# Side-chain substitutions in a minibinder against a bacterial host attachment protein

This site on a bacterial host attachment protein mixes acidic, basic and nonpolar side chains across helices, strands and loops. A binder has to cover the nonpolar groups without stranding their charged neighbours, which are costly to remove from water unless they gain a partner.

Target sequence: MSSKVGLWIDHRQAFIVYLSRDDVTTKTIPSNMEKHVRASGGSRSSTIYGPQDIVAEDRIYRKYKHHLDQYYEEVARALRGVNLILIMGPGEAKGELKKHLMKPGHAPKAAIMIETTDKMTEPQIIAKVKQHYSD

Starting minibinder, 90 residues: MSLRERLRARGVHVIIEGFESENPEERRLAEALAEYAVERALALIPPDDPLIVFIYRDGDDVDVDIMSESGVDFSALEEEVEAFFRRLKQ

Co-folded model of the target and the binder:
């Protein structure tokens, strides 16, 4: 396992860069948020809950949050055993991922740094991660 | 009550990413875009249907996804919102 990792993350995807000796490998983890939220729209037809406002009005959002947790869990699994983690991104996903990583059972011994960045191309992300660790 | 709180009470959820929230101009663009999208999407769905709107900034463009439980096709509206953003940027 690589001991040094950098990633760029938002609510649509995570692009992970592993540094191992002289090798660089990458992995993309899509959230697939749009697909999963859309796919469950028709399952209500046989449910007694149809007219109740509470269940109906929150269902899409609960699915979004549940899927977001699954996305962060998949990213966390890709980061197991890593000693140094740089998390980059433009919005809230980077902080949300850090909180997920800090949960009991995930509590990595890794040092985690966060940096706010705009969207970058994959080559720019790779270069940024290499520069961060080049000391 | 804030706009976001009123929207949540109606079952409307807006997810916006890629705008600099501490920049007032960026905040105004994001709010204008969200308001435009939500108002028009609500006109296309039953009054008690929930709505989720995703807006992702990518440089000078946005990528918009709009969904409800009713399965309405929002493709035309999504394109209108993206075009509206380009006009705001002038």
């Amino acid at each position: 396992m690589s001991s040094k990792v950098g990633l760029w993350i938002d609510h649509r995807q995570a692009f992970i860069v592993y540094l191992s000796r002289d090798d660089v490998t990458t992995k993309t983890i899509p959230s697939n948020m749009e697909k999963h939220v859309r796919a469950s729209g028709g399952s209500r037809s046989s449910t007694i809950y149809g007219p109740q406002d509470i269940v109906a009005e929150d269902r899409i959002y609960r699915k979004y949050k549940h899927h977001l947790d699954q996305y962060y869990e998949e990213v966390a699994r890709a980061l197991r055993g890593v000693n140094l983690i740089l998390i980059m991104g433009p919005g809230e996903a980077k902080g949300e991922l850090k909180k997920h990583l800090m949960k009991p059972g995930h509590a990595p011994k890794a040092a985690i740094m966060i940096e706010t960045t705009d969207k970058m191309t994959e080559p720019q992300i790779i270069a940024k991660v290499k520069q961060h660790y080049s000391d | 009550m804030s706009l976001r709180e009123r929207l949540r009470a109606r079952g409307v959820h807006v997810i916006i990413e890629g705008f600099e929230s501490e920049n007032p101009e960026e905040r105004r663009l994001a709010e204008a875009l969200a308001e435009y999208a939500v108002e028009r999407a609500l006109a296309l769905i039953p009054p008690d249907d929930p709505l989720i709107v995703f807006i992702y900034r990518d440089g000078d463009d946005v990528d918009v996804d709009i969904m409800s439980e009713s399965g309405v096709d929002f493709s035309a509206l999504e394109e209108e919102v993206e075009a509206f953003f380009r006009r705001l940027k002038q």

All structures and effects on binding described here come from computation, not experiment. Each round modifies the working design, the best so far, and is compared with it.

## Round 1: L7I/P50G/L51G

Under L7I/P50G/L51G, the interface is predicted to become weaker. The substitutions lie in the binder's first helix, a loop and the second strand, respectively. Adjacent glycines may loosen the backbone, but neither design is placed reliably on the target, so contacts offer no explanation.

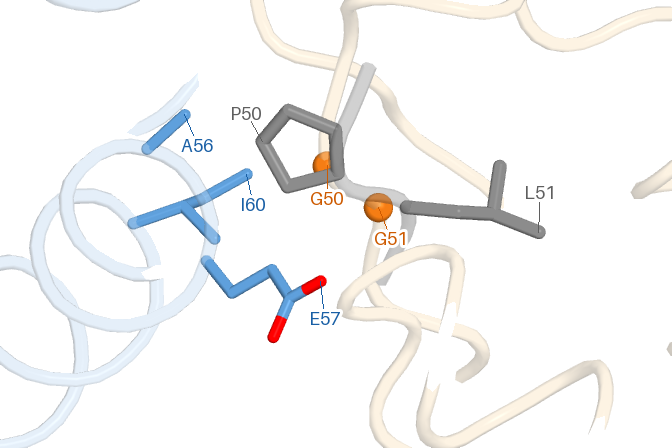
Binder P50G/L51G is shown with target A56, E57 and I60, with old side chains gray, new ones orange and target residues blue. The close-ups each come from a single predicted structure, whose polar contacts are dashed; the description keeps to bonds found in a majority of the models.

## Round 2: Y56W/E69Q

Y56W/E69Q yields a binder predicted to be about equivalent to the working design. It enlarges an aromatic ring on the second strand and removes a loop charge. The binding geometry remains uncertain, and the starting sequence is kept.

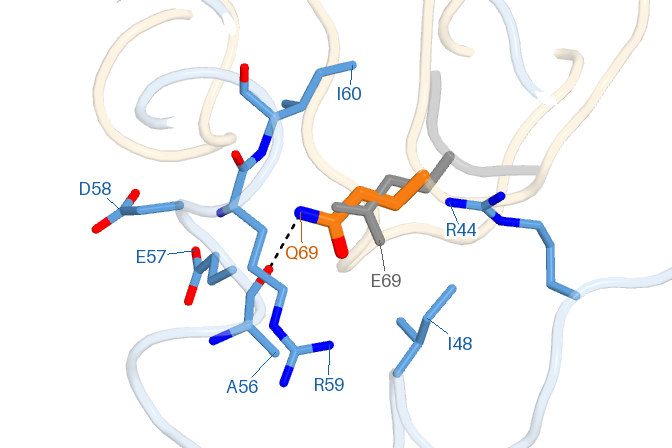
Binder E69Q is shown with target R44, E57, D58, R59 and I60.

## Round 3: I15L/E17N

Predicted affinity following I15L/E17N turns out lower. On the binder's first strand, position 15 stays hydrophobic while position 17 becomes shorter and neutral. Without a dependable model of either complex, the loss cannot be traced to a contact.

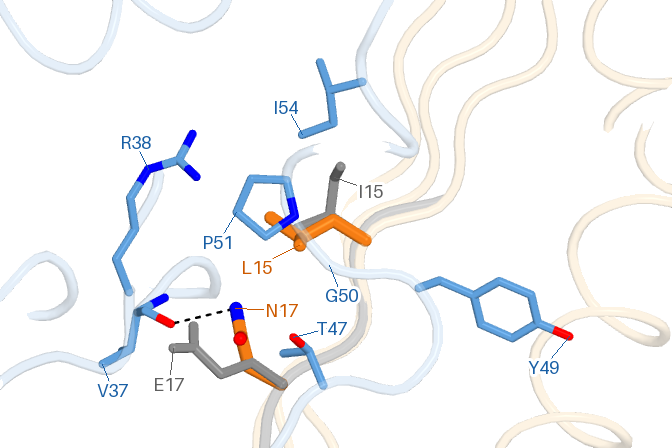
Binder I15L/E17N is shown with target V37, R38 and Y49, the old binder overlaid on the new pose.

## Round 4: Y56R

With Y56R, the modelled interface becomes weaker. A flexible cation replaces an aromatic ring on the second strand. The position may prefer a ring, although neither complex is defined well enough to show why.

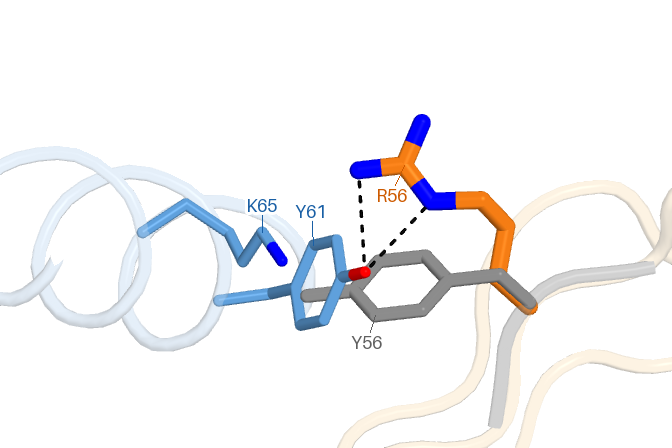
Binder Y56R is shown with target Y61 and K65, the old binder overlaid on the new pose.

## Round 5: A9L/E17I/E20D

A9L/E17I/E20D is expected to yield a looser binder. It adds nonpolar bulk to the first helix, makes a first-strand acid hydrophobic and shortens a loop acid. Placement on the target is still unresolved, leaving the cause open.

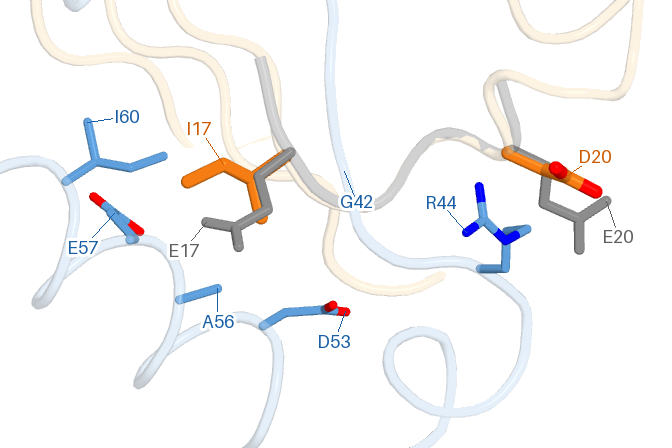
Binder E17I/E20D is shown with target R44, D53, E57 and I60, the old binder overlaid on the new pose.

## Round 6: I15D

Computed affinity following I15D turns out higher, and the binder now adopts a well-defined position. On its first strand, D15 hydrogen-bonds to target H11 and Y64 and rests against both. A carboxylate can accept hydrogen bonds from histidine and tyrosine, which an isoleucine or leucine side chain cannot, and this probably helps anchor the strand. The variant becomes the working design.

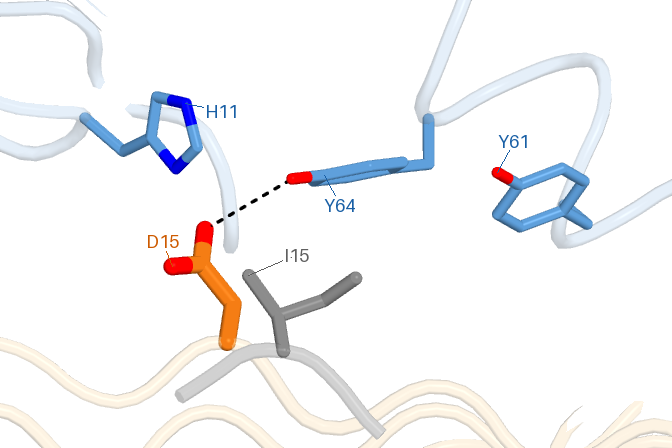
Binder I15D is shown with target H11, Y61 and Y64.

## Round 7: P50G/Y56F

Under P50G/Y56F, the interface is expected to weaken. In the working design, loop residue P50 lies against target I60 and second-strand Y56 against target R12, whereas the variant has no reliable placement. Exchanging rigid proline for glycine may cost both packing and loop order, but this round cannot separate that from losing the tyrosine hydroxyl.

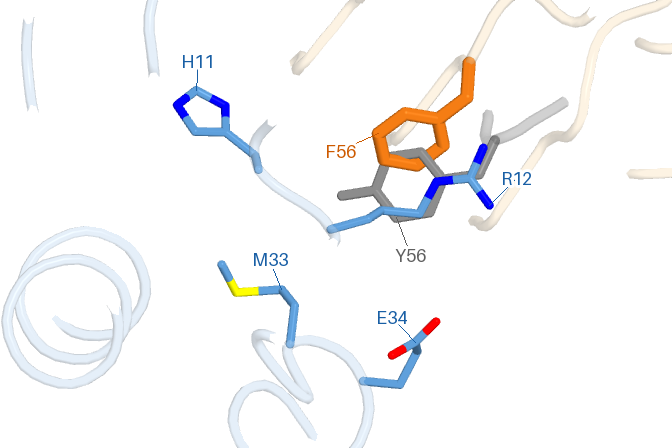
Binder Y56F is shown with target H11, R12, M33 and E34.

## Round 8: Y56F/M67I

Y56F/M67I yields a tighter predicted binder. F56 retains the packing against target R12, so that contact needs no hydroxyl. On the third strand, I67 keeps methionine's contacts with target V37 and R38 but leaves E34, while binder E69 gains a salt bridge to target R59.

The β-branched isoleucine may steady the strand, although neither substitution is tested alone here. Both are carried forward.

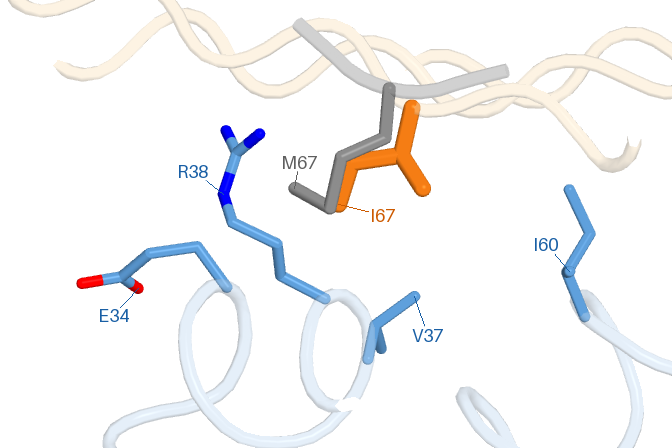
Binder M67I is shown with target E34, V37, R38 and I60.

## Round 9: F56R/R57F/E69P

Predicted affinity after F56R/R57F/E69P is far lower. Beforehand, second-strand F56 packs against target R12, neighbouring R57 makes a backbone hydrogen bond to it, and loop residue E69 pairs with target R59. The variant's position is uncertain. Placing a cation beside target R12 and removing the acid facing R59 are both plausible causes.

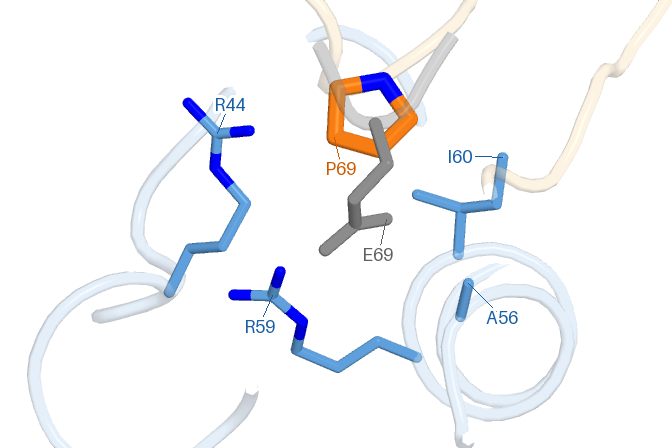
Binder E69P is shown with target R44, R59 and I60, the variant overlaid on the earlier pose.

## Round 10: H13A/F54R/S70D

Under H13A/F54R/S70D, the computed interface becomes much weaker and loses its defined geometry. In the working design, first-strand H13 contacts target Y61 and Y64, hydrogen-bonding to the latter. Second-strand F54 covers target M33, E34, V37 and Y64, while loop residue S70 only grazes target R44. Removing both rings and putting a charge on a largely nonpolar patch probably accounts for the loss, though individual shares are unknown.

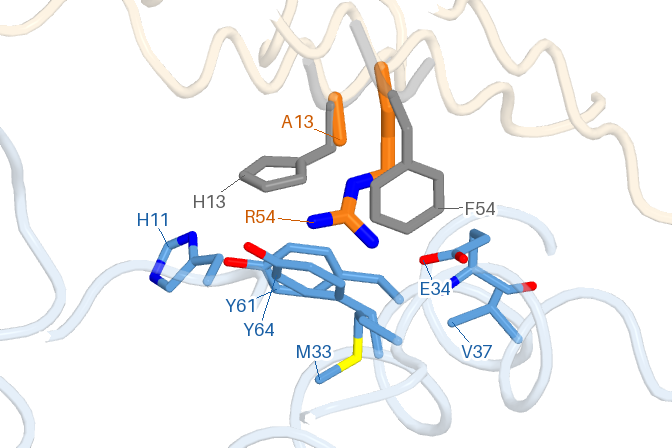
Binder H13A/F54R is shown with target M33, V37, Y61 and Y64, the variant overlaid on the earlier pose.

## Round 11: D15I/E69P/E78F

D15I/E69P/E78F is predicted to yield a far looser binder, with no trustworthy placement. Each replaced acid has a role in the working design: D15 hydrogen-bonds to target H11 and Y64, E69 pairs with target R59, and third-helix E78 pairs with target R38. Nonpolar side chains cannot supply these interactions, which likely explains the result.

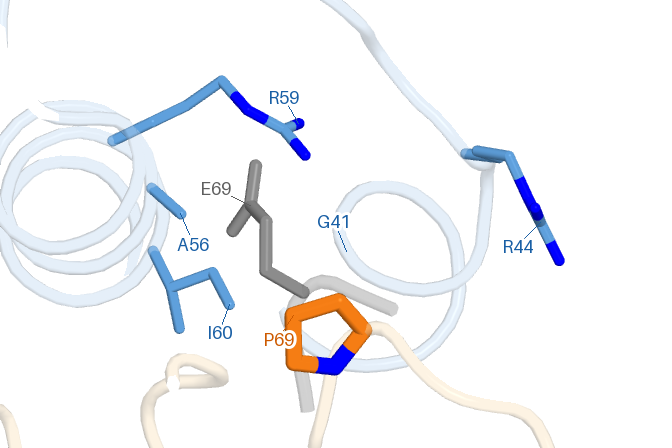
Binder E69P is shown with target R44, A56, R59 and I60.

## Round 12: E20R/E69F

Modelled affinity following E20R/E69F turns out far lower. Loop residue E20 sits against the like-charged target D118, so arginine could in principle help, but phenylalanine at binder position 69 cannot keep the salt bridge to target R59. That loss may dominate, or arginine may fit poorly. The variant's geometry is too uncertain to decide.

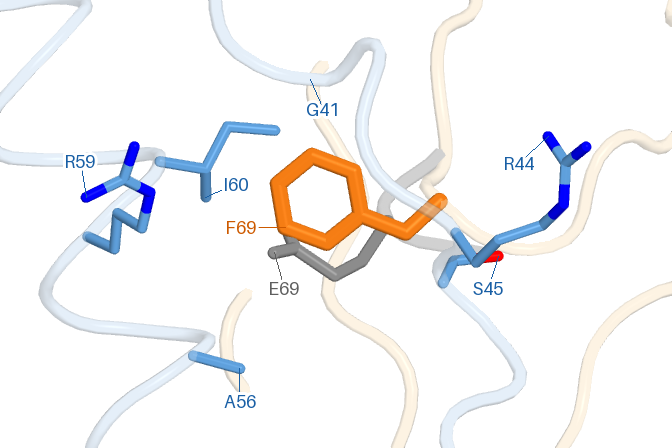
Binder E69F is shown with target R44, S45, R59 and I60.

## Round 13: G11H

With G11H, the predicted interface becomes much weaker. Binder G11 lies in a loop and only brushes target E57, and the histidine variant cannot be placed reliably. So marginal a contact does not explain the size of the loss.

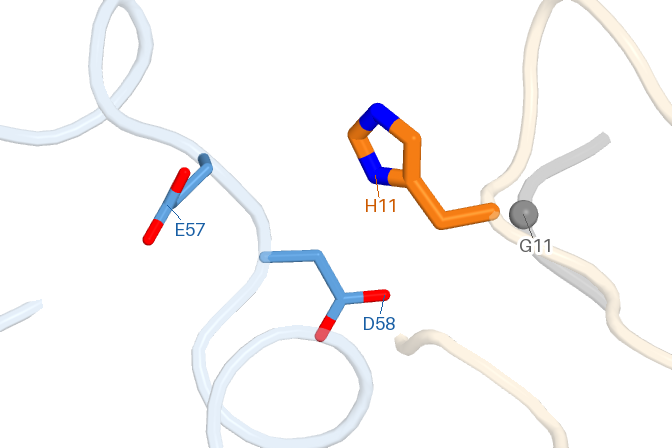
Binder G11H is shown with target E57 and D58.

## Round 14: E17D

E17D, applied to the working design, yields a much looser computed binder. First-strand E17 contacts target D10, H11 and R12, hydrogen-bonding to both the backbone and side chain of H11. D17 keeps the backbone bond and stays near the like-charged D10, but loses the side-chain bond and the R12 contact.

Binder R57 also loses its backbone bond to target R12. New contacts, F56 against target H11 and a salt bridge from D63 to target R12, apparently do not compensate in this sequence.

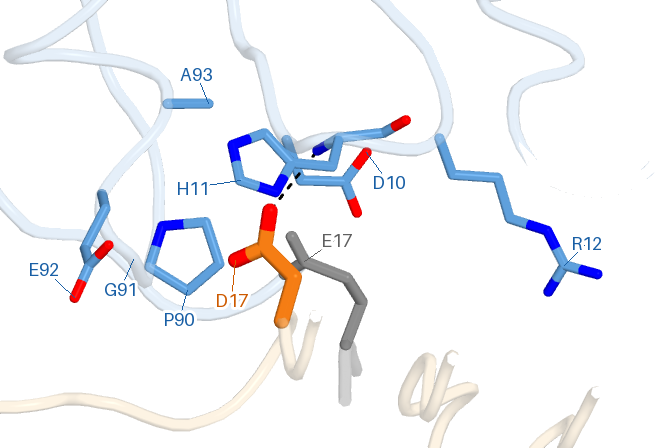
Binder E17D is shown with target D10, H11, R12 and P90.

## Round 15: P50G

Predicted affinity following P50G is lower. Proline packs against target E57 and I60, whereas glycine scarcely reaches R59 and I60, and the binder shifts. Binder H13 loses its hydrogen bond to target Y64, and E20 leaves target D118.

Binder D48, I52 and D63 gain contacts with target R59, V37 and R12, respectively, but proline's packing or rigidity seems to matter more. This may also contribute to the losses in rounds 1 and 7.

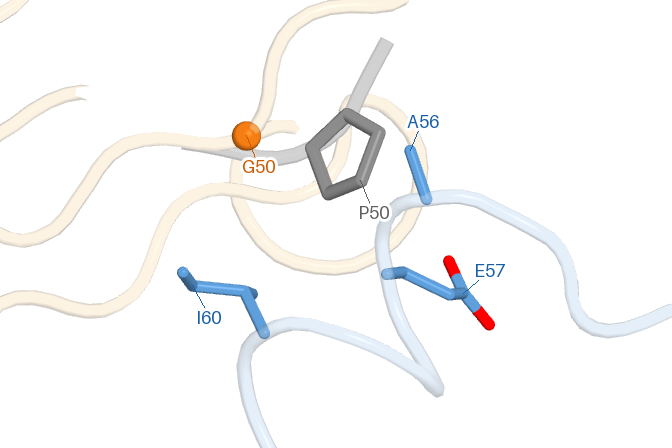
Binder P50G is shown with target A56, E57 and I60.

## Round 16: G11H/E17D/E20N

Under G11H/E17D/E20N, the interface is predicted to become far stronger. N20 hydrogen-bonds to target D118, replacing a close approach of like charges. In the same loop, S21 gains a backbone-to-backbone hydrogen bond with target P90, and E22 bonds to target T116.

D17 makes the same contacts as in round 14, and binder H11 only grazes target D58. Binder H13 leaves target Y64 to hydrogen-bond with that aspartate, while P50 loses its packing against target I60.

G11H and E17D are each strongly unfavourable alone, so their effects may depend on context. Relief of repulsion at position 20 plausibly lets the loop settle, but E20N is never isolated and the gain belongs to the combination. All three enter the working design.

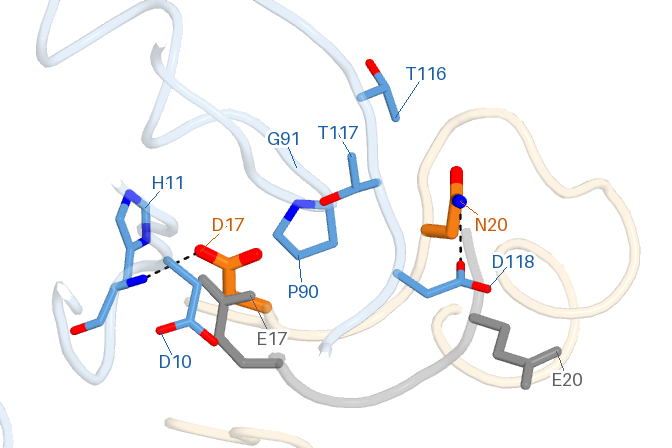
Binder E17D/E20N is shown with target D10, H11, P90, T116 and D118.

## Round 17: F56Y

F56Y yields a binder with about the same predicted affinity as the working design. Both second-strand rings pack against target H11 and R12, and tyrosine also reaches target M33 without evident benefit. This indifference to the hydroxyl suggests that M67I drives the gain in round 8, although the backgrounds differ. F56 is retained.

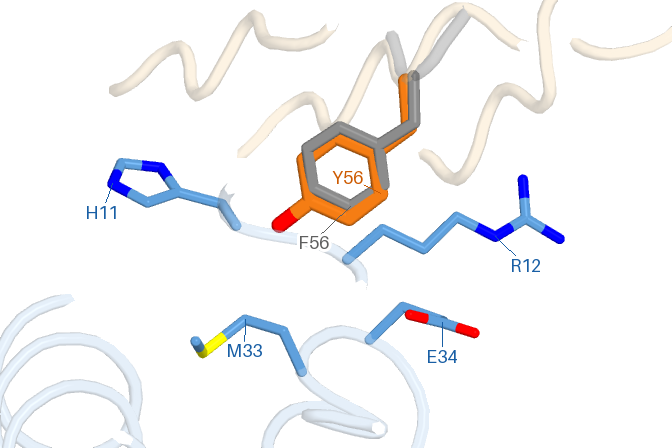
Binder F56Y is shown with target H11, R12, M33 and E34.

## The resulting design

The best design overall comes from round 16 and carries G11H/I15D/E17D/E20N/Y56F/M67I. Its interface is modelled with confidence and is predicted to be far stronger than that of the starting design.

Final sequence: MSLRERLRARHVHVDIDGFNSENPEERRLAEALAEYAVERALALIPPDDPLIVFIFRDGDDVDVDIISESGVDFSALEEEVEAFFRRLKQ

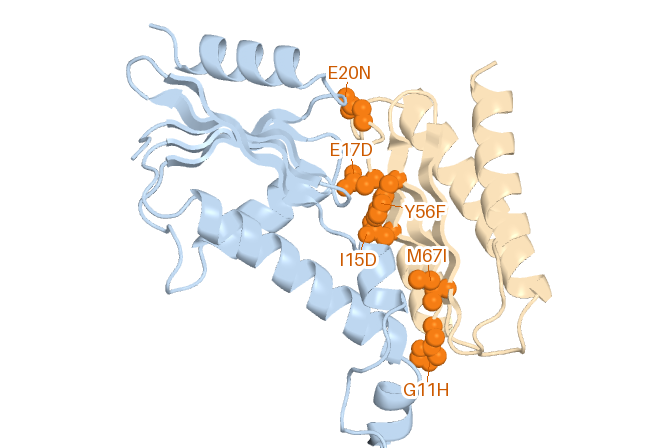
The final complex is shown with the target pale blue, the binder pale orange and side chains that differ from the start as orange spheres.

## What the target wants from a binder

The predictions favor a polar first strand. Binder D15, the only substitution that helps alone, bonds to target H11 and Y64, while H13 bonds to target D58 and D17 to the backbone of target H11. The following loop is best served by a neutral hydrogen-bonding residue, N20, opposite target D118, with S21 and E22 engaging target P90 and T116.

They also favor nonpolar packing from the other strands: I52, F54 and I67 over target M33, V37, I60 and Y64, and phenylalanine or tyrosine at binder position 56. Acids meet the target's cations, with binder D58 and D63 pairing with R12, binder D58 also with K119, D65 and E78 with R38, and E69 with R59. Several of these roles rest on modelled contacts alone.

Changes to avoid are glycine at binder position 50, arginine at 56, and G11H or E17D in isolation. Combinations that strip the rings from H13 and F54, or make D15, E69 and E78 nonpolar, are also predicted to bind much more weakly.